Scientist: We start with an antibody Fv against a DUF6894 family protein from Mesorhizobium.

The target sequence is: MAHGTTSSPPNLGLESLTDSRNNMPRYFLDLYNGDGLTVDREGQVFDTRERLRREAIRILPDIVRDEILEGDRTAITVKVRDENGRQVFEASLVVSSGWCD

The starting design is: VH: EVQLLESGGGLVQPGGSLRLSCAASGFTFDDYRMSWVRQAPGKGLEWVSAIIRGKGRTYYADSVKGRFTISRDNSKNTLYLQMNSLRAEDTAVYYCARGYLYRRNFFALWGRGTLVTVSS VL: QSVLTQPPSVSAAPGQKVTISCSGSSSNIGSNGVSWYQQLPGTAPKLLIYDDDDRLSGIPDRFSGSKSGTSATLGITGLQTGDEADYYCGTADSSGYKGVFGGGTKLTVL

Structure prediction before any mutation:
Amino acid sequence: MAHGTTSSPPNLGLESLTDSRNNMPRYFLDLYNGDGLTVDREGQVFDTRERLRREAIRILPDIVRDEILEGDRTAITVKVRDENGRQVFEASLVVSSGWCD
Amino acid sequence: EVQLLESGGGLVQPGGSLRLSCAASGFTFDDYRMSWVRQAPGKGLEWVSAIIRGKGRTYYADSVKGRFTISRDNSKNTLYLQMNSLRAEDTAVYYCARGYLYRRNFFALWGRGTLVTVSS
Amino acid sequence: QSVLTQPPSVSAAPGQKVTISCSGSSSNIGSNGVSWYQQLPGTAPKLLIYDDDDRLSGIPDRFSGSKSGTSATLGITGLQTGDEADYYCGTADSSGYKGVFGGGTKLTVL
């Protein structure tokens, strides 16, 4: 059974300030690869924006190794969304090739 | 809840065959690289095989290459390991494992494992 | 006969610090990210650290990872009796496609 889980009981944002540092934000890393879009529905939690940045960048070489690039120009882009659906980060890898005759 | 559940383990004689299954739930199975890792009783972890997302390429440890076949049925959210020509040294708990989306060679999610015993 | 070498065991008292080493080669640890796993008795492994030093969400910051050249280290501070477990390092082989694990280290908290 899939759990389209909404947030837990009403957030304590206005009544009692529970230490919100324990609720690290979730980000969604969508992949744009020349012939498709993969939507990240699960998301990942990161304790700092720097760790988020590093993960988004590290995805690119792993995708390249798993997928064969074709043509003279290929672009692979990771677009990072926050919980409100806003894009907060983007990283791309572009491969261009051509014979030098 | 994100889960992996292995099944199909049991007792089998040397030279026999067995097919393991791993039922995935709570995530978009098609998009993830999936792996098998095993652990012989009282021993350490041994990576066995992986399959990349979609209907992708497969990779095998040298110890099982030619005898084991990893496959996936994305319509059933299920990973398989077909094990042929089984040997006593294949006796182990077999874990289904998954990393982060798109990433490889580390495993953030594990099933409980299923025991395969190869004995006369 | 693990490709990655770990000490068979380490021990320390509660509250102390311990380190667990993982030695490999330029073709595995030197070329690929290192991950660390905790396995409590009778349970599946649990990822602690990936990409050498990135802690998985929810893992306490008293667990840390580092890498220098062809060696990686898991550090655990403030040891608790519940940390008593087997610990494994993992990485990829020279191709980058096949996983490899260390032989494991048993941590005893005295």
């Amino acid at each position: 059974m899939a759990h389209g889980t909404t947030s837990s009981p009403p957030n304590l944002g206005l009544e009692s300030l529970t230490d919100s540092r324990n609720n690290m934000p979730r980000y969604f890393l969508d992949l744009y690869n020349g012939d498709g879009l993969t939507v990240d529905r699960e998301g990942q939690v990161f304790d700092t924006r720097e760790r988020l940045r590093r993960e988004a960048i590290r995805i690119l070489p792993d995708i390249v190794r798993d997928e064969i690039l074709e043509g003279d120009r290929t672009a692979i882009t990771v677009k990072v969304r926050d919980e409100n659906g806003r894009q907060v980060f983007e990283a791309s890898l572009v491969v261009s090739s051509g014979w030098c005759d | 809840e994100v889960q992996l559940l292995e099944s199909g383990g049991g007792l089998v004689q040397p030279g026999g065959s067995l097919r393991l299954s791993c039922a995935a739930s709570g995530f978009t199975f098609d998009d993830y690289r999936m792996s098998w890792v095993r652990q012989a009783p009282g021993k350490g972890l041994e990576w066995v095989s992986a399959i990349i997302r979609g209907k992708g390429r497969t990779y095998y440890a040298d110890s099982v290459k030619g005898r084991f076949t990893i496959s996936r049925d994305n319509s059933k959210n299920t990973l398989y390991l077909q094990m042929n020509s089984l040997r006593a040294e294949d006796t182990a708990v077999y874990y289904c494992a998954r990393g982060y989306l798109y990433r490889r060679n580390f495993f953030a999610l594990w099933g409980r494992g299923t025991l395969v015993t190869v004995s006369s | 006969q693990s490709v990655l070498t770990q000490p068979p065991s380490v021990s320390a008292a509660p509250g102390q610090k311990v380190t667990i080493s993982c030695s490999g080669s330029s073709s595995n640890i030197g070329s690929n990210g290192v991950s660390w796993y905790q396995q409590l008795p009778g349970t599946a492994p649990k990822l602690l650290i990936y990409d050498d030093d990135d802690r998985l969400s929810g893992i306490p910051d008293r667990f840390s990872g580092s890498k220098s050249g062809t060696s990686a280290t898991l550090g655990i501070t403030g040891l608790q009796t519940g940390d008593e477990a087997d610990y494994y390092c993992g990485t990829a082989d020279s191709s980058g496609y096949k996983g490899v694990f260390g032989g494991g280290t048993k941590l005893t908290v005295l």

How does it sit?

Colleague: Every structure here is computed, and each verdict on binding is a prediction, not a measurement. H: and L: mark the antibody's heavy and light chains, target residues have no prefix, and numbering is sequential along each chain.

CDR-H3 lies in the middle. H:Y102 nestles among L29, L31, T38, I59 and I63, while H:R103 forms salt bridges with the helical residues E55 and D62. To one side, H:R33 pairs with D66 and H:R53 with E67. To the other, acidic residues in CDR-L2 face R51, R54 and R58.

Scientist: What happens with H:R53Y, H:Y102M and L:S95E together?

Colleague: That mutant comes out far behind in the prediction, with no reliable pose. Tyrosine cannot reproduce H:R53's salt bridge to E67, methionine lacks H:Y102's ring, and L:S95 only grazed R65. The new contacts are unknown, and no single replacement can be blamed.

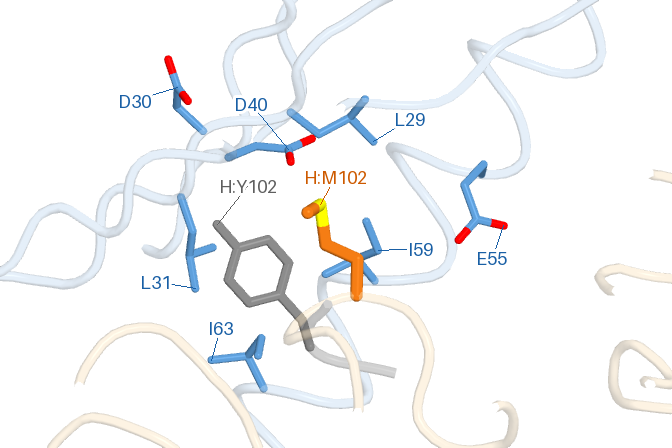
H:Y102M is shown near L29, L31, I59 and I63, with the old side chain gray, the new one orange and target residues blue. Only one of the repeated predictions is pictured each time, with dashes for its possible hydrogen bonds; a bond that most other predictions lack is treated as absent in the text.

Scientist: And L:D51N, in CDR-L2?

Colleague: It comes out ahead in the prediction and becomes the current lead. The aspartate paired with R58 but sat close to the negative E55. Asparagine still rests against R58 and now hydrogen-bonds to E55, so relieving that repulsion probably outweighs the lost salt bridge.

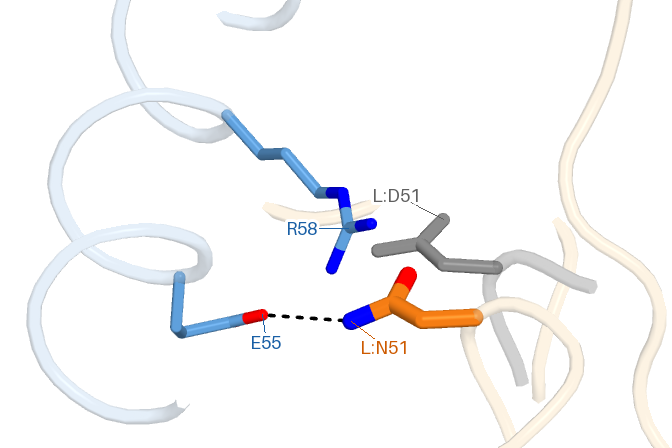
L:D51N is shown with E55 and R58.

Scientist: What about H:D31N with H:R33K, both in CDR-H1?

Colleague: The pair falls behind the current lead. H:N31 touches T38 as the aspartate did, but H:K33 loses the salt bridge to D66. Lysine keeps the charge but lacks arginine's reach and broad hydrogen-bonding tip, which makes it the likelier cause.

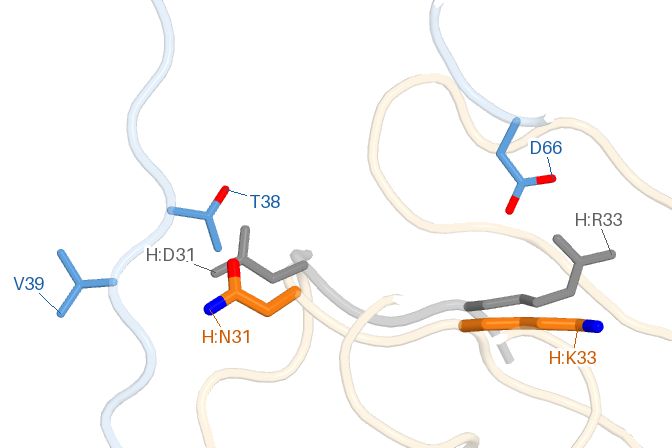
H:D31N and H:R33K are shown with T38, V39 and D66.

Scientist: Suppose H:R33K comes with H:Y100R and H:Y102W.

Colleague: The prediction puts that far behind. The D66 salt bridge goes again, while H:R100 keeps the tyrosine's contact with Q44. H:W102 touches L31, I59 and I63 but loses L29, T38 and the hydrogen bonds to the target's backbone. Tryptophan may be too bulky there, though its effect is mixed with the others.

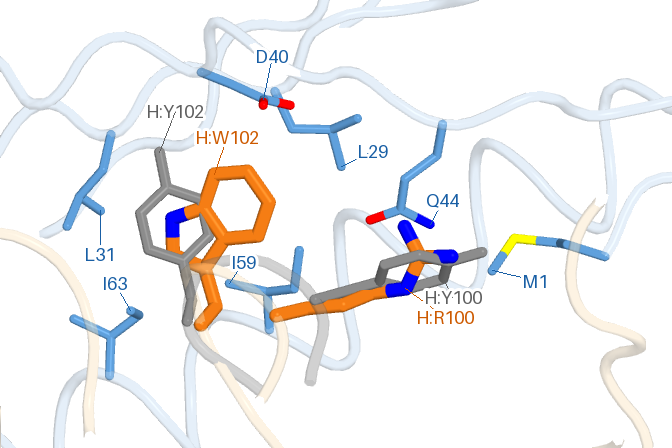
H:Y102W and H:Y100R are shown with L29, L31, D40, Q44, I59 and I63.

Scientist: How do H:Y102F and L:S57T fare?

Colleague: They come out about level, so the current lead stays. Without the hydroxyl, H:F102 loses the backbone hydrogen bonds and the L29 contact, yet still lies against L31, T38, I59 and I63. L:T57 touches V45 just as serine did. This suggests that the ring matters more than its hydroxyl.

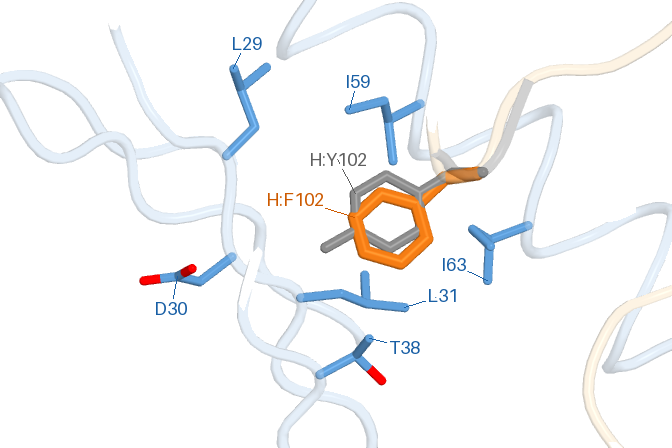
H:Y102F is shown with L29, L31, T38, I59 and I63.

Scientist: What about H:L109D, L:D54G and L:S95N?

Colleague: Far behind in the prediction. L:D54 formed salt bridges with R51, R54 and R58, whereas glycine merely brushes R51. The antibody repositions, and H:R103 loses its pairing with D62. L:N95 keeps a backbone hydrogen bond to R65, and neither residue at H:109 has a lasting target contact. The lost acid is a plausible cause, though the new charge at H:109 could also disturb CDR-H3.

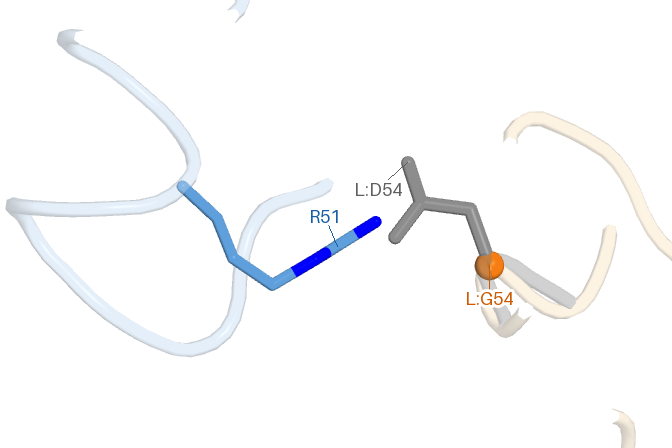
L:D54G is shown with R51, with the old binder laid onto the new pose.

Scientist: And H:Y59V, H:Y100S and H:L101I?

Colleague: This mutant lands far behind, and no dependable pose emerges. H:Y100 lay against Q44 and H:L101 against T38 and D40, while H:Y59 had no persistent contact. Shrinking the tyrosines and moving leucine's branch toward the backbone might reshape the loops, but there are no new contacts to check that against.

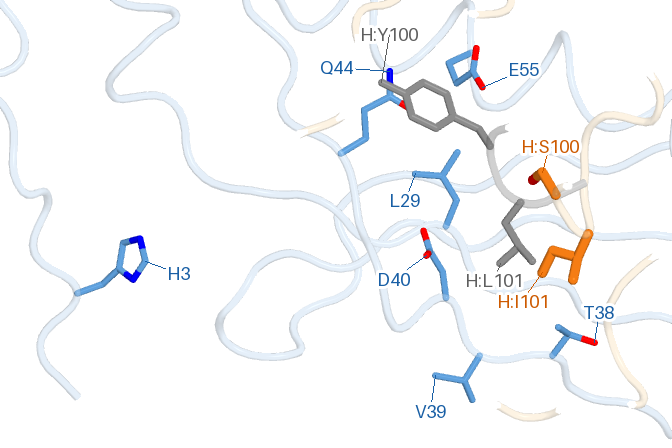
H:L101I and H:Y100S are shown with T38, D40, Q44 and E55.

Scientist: What does H:R33K do alone?

Colleague: It comes out far behind in the prediction. Its D66 salt bridge disappears, H:R57 loses its hydrogen bond to the D66 backbone, and H:R103 lets go of R58 and its D62 salt bridge. Positive charge alone seems insufficient here. The contacts don't explain why the drop was smaller alongside H:D31N.

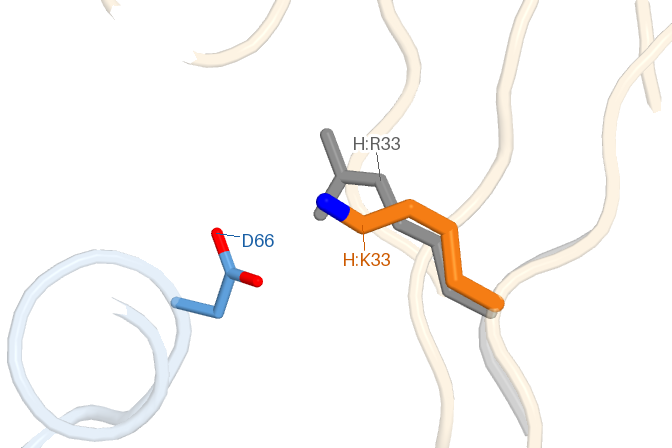
H:R33K is shown with D66.

Scientist: How about H:I52S in CDR-H2, with the framework replacement L:Y50I?

Colleague: Together they trail the current lead by a wide margin. H:S52 still touches D66, and H:Y59 gains a hydrogen bond to it. L:Y50 lightly contacted Q44, F46 and E55, which isoleucine no longer does. The binder settles differently, with H:Y100 leaving Q44 and H:R103 no longer lying against R58. The tyrosine may help support CDR-H3, but this pair can't establish that.

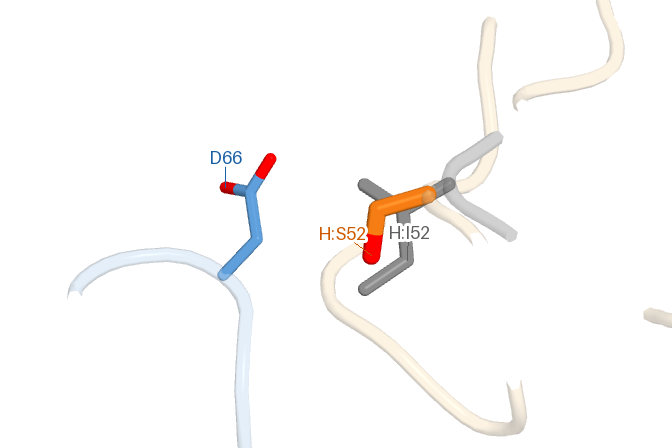
H:I52S is shown with D66.

Scientist: And H:D31N by itself?

Colleague: The prediction is essentially unchanged, and the replacement isn't kept. Both side chains touch T38, so the charge seems to matter little. Elsewhere, H:Y32 gains a hydrogen bond to E42 while H:L101 slips off T38.

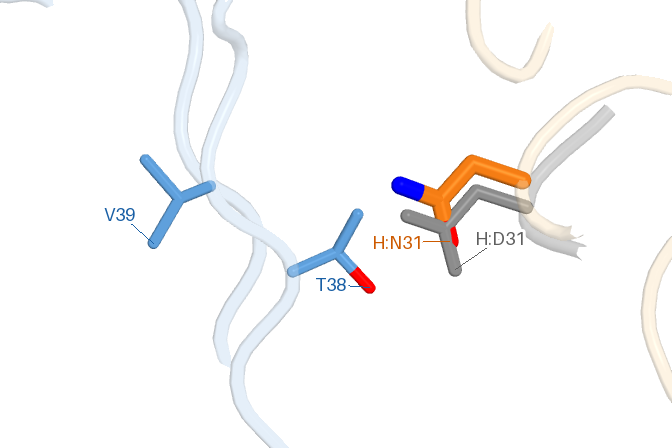
H:D31N is shown with T38 and V39.

Scientist: What if H:D31N is combined with L:N51D and L:D54E?

Colleague: That mutant comes out ahead, and all three replacements enter the current lead. L:D51 regains both its R58 salt bridge and its uneasy proximity to E55. The longer L:E54 keeps the salt bridges to R51, R54 and R58, lies against R58, and avoids the aspartate's close approach to E55. In an adjusted pose, H:F27 and H:T28 engage E42 while H:R98 releases it.

Easing repulsion near E55 could explain both this gain and the earlier one from L:D51N. Still, L:D54E isn't isolated, and the preference at L:51 may depend on its neighbours.

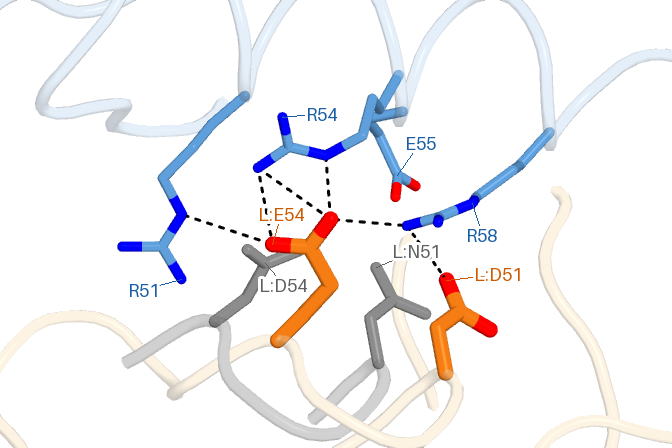
L:D54E and L:N51D are shown with R51, R54, E55 and R58.

Scientist: What comes of H:Y102N with H:R103Y?

Colleague: They finish far behind in the prediction, without a trustworthy pose. Small, polar asparagine seems ill suited to the hydrophobic patch H:Y102 covered, and tyrosine cannot replace H:R103's salt bridges to E55 and D62. Either loss could be responsible.

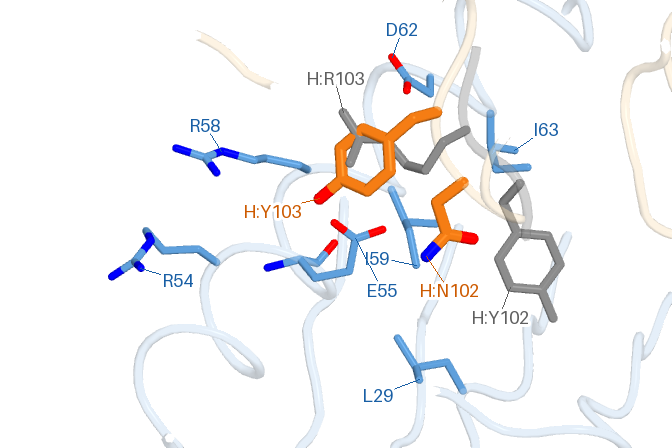
H:R103Y and H:Y102N are shown with L29, E55, I59, D62 and I63, with the mutant laid onto the earlier design's pose.

Scientist: And H:I52S paired with L:Y97D, in CDR-L3?

Colleague: The prediction puts this pair ahead, so both join the current lead. L:Y97 lay against R65 and hydrogen-bonded to its backbone, whereas aspartate only skims it, with no salt bridge. H:S52 stays against D66. Around them, H:Y59 gains a hydrogen bond to D66, H:R57 bonds to the R65 backbone, and H:R104 switches its salt bridge from D62 to D66.

Smaller side chains may let these neighbours gather around D66, although neither replacement earns the credit alone. The H:Y59 bond appears in both H:S52 mutants, which hints that the earlier setback owed more to L:Y50I.

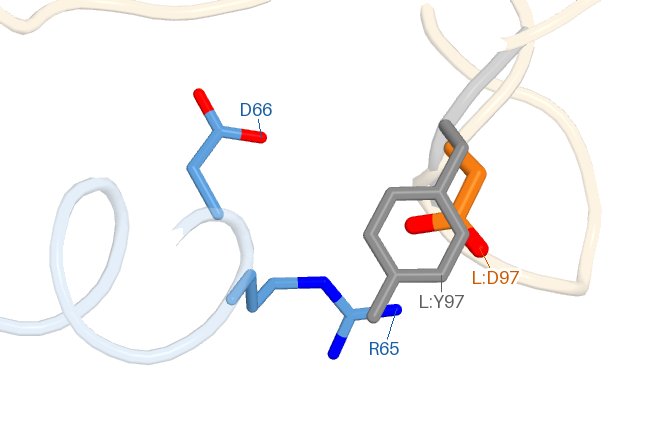
L:Y97D is shown with R65 and D66.

Scientist: What about H:T28H, in CDR-H1?

Colleague: It comes out roughly even and isn't carried forward. Histidine keeps threonine's backbone and side-chain hydrogen bonds to E42 and adds contact with R41. H:N31 loses its bond to the V39 backbone, which may offset that.

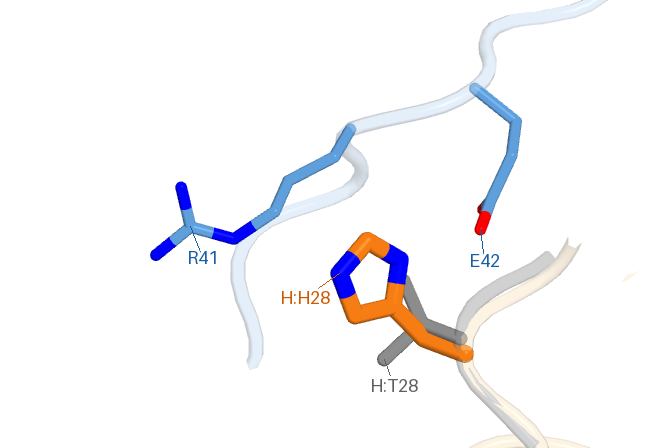
H:T28H is shown with R41 and E42.

Scientist: And H:Y102I?

Colleague: It falls far behind in the prediction. Isoleucine retains L31 and I63 but loses L29, T38, I59 and the backbone hydrogen bond. The binding arrangement changes too, and H:L101 leaves D40. Since phenylalanine was tolerated, the likely problem is that a short, branched side chain can't span this patch as a flat ring does.

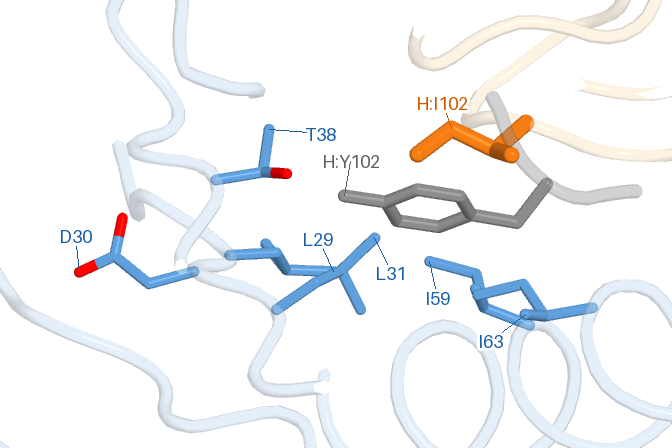
H:Y102I is shown with L29, L31, T38, I59 and I63.

Scientist: Which design is best overall?

Colleague: The one carrying H:D31N, H:I52S, L:D54E and L:Y97D, with L:51 back at its original aspartate. It comes out far ahead of the start in the prediction, with a confidently modelled interface.

Its sequence is: VH: EVQLLESGGGLVQPGGSLRLSCAASGFTFDNYRMSWVRQAPGKGLEWVSAISRGKGRTYYADSVKGRFTISRDNSKNTLYLQMNSLRAEDTAVYYCARGYLYRRNFFALWGRGTLVTVSS VL: QSVLTQPPSVSAAPGQKVTISCSGSSSNIGSNGVSWYQQLPGTAPKLLIYDDDERLSGIPDRFSGSKSGTSATLGITGLQTGDEADYYCGTADSSGDKGVFGGGTKLTVL

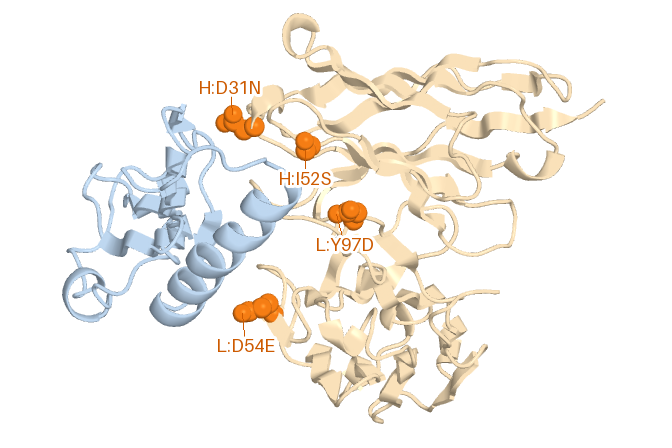
The whole final complex is shown with the target pale blue, the binder pale orange and side chains that differ from the start as orange spheres.

Scientist: So what does this target want from a binder?

Colleague: The predictions favor a tyrosine or phenylalanine ring at H:102, over the patch around L31, T38, I59 and I63. They favor arginine at H:33 for D66, with polar neighbours around it and, as a pair, the smaller H:S52 and L:D97. The basic patch of R51, R54 and R58 suits an acid at L:54, with glutamate in the best design, provided negative charge doesn't crowd E55. H:R103 facing E55 and D62, and H:R53 facing E67, look worth keeping, though neither was changed alone. H:28 and H:31 tolerate the polar alternatives tried.

The clearest things to avoid are lysine at H:33 and isoleucine at H:102. Removing the acid at L:54, or the rings at H:100 and L:50, also looks risky, though that evidence comes only from combined replacements.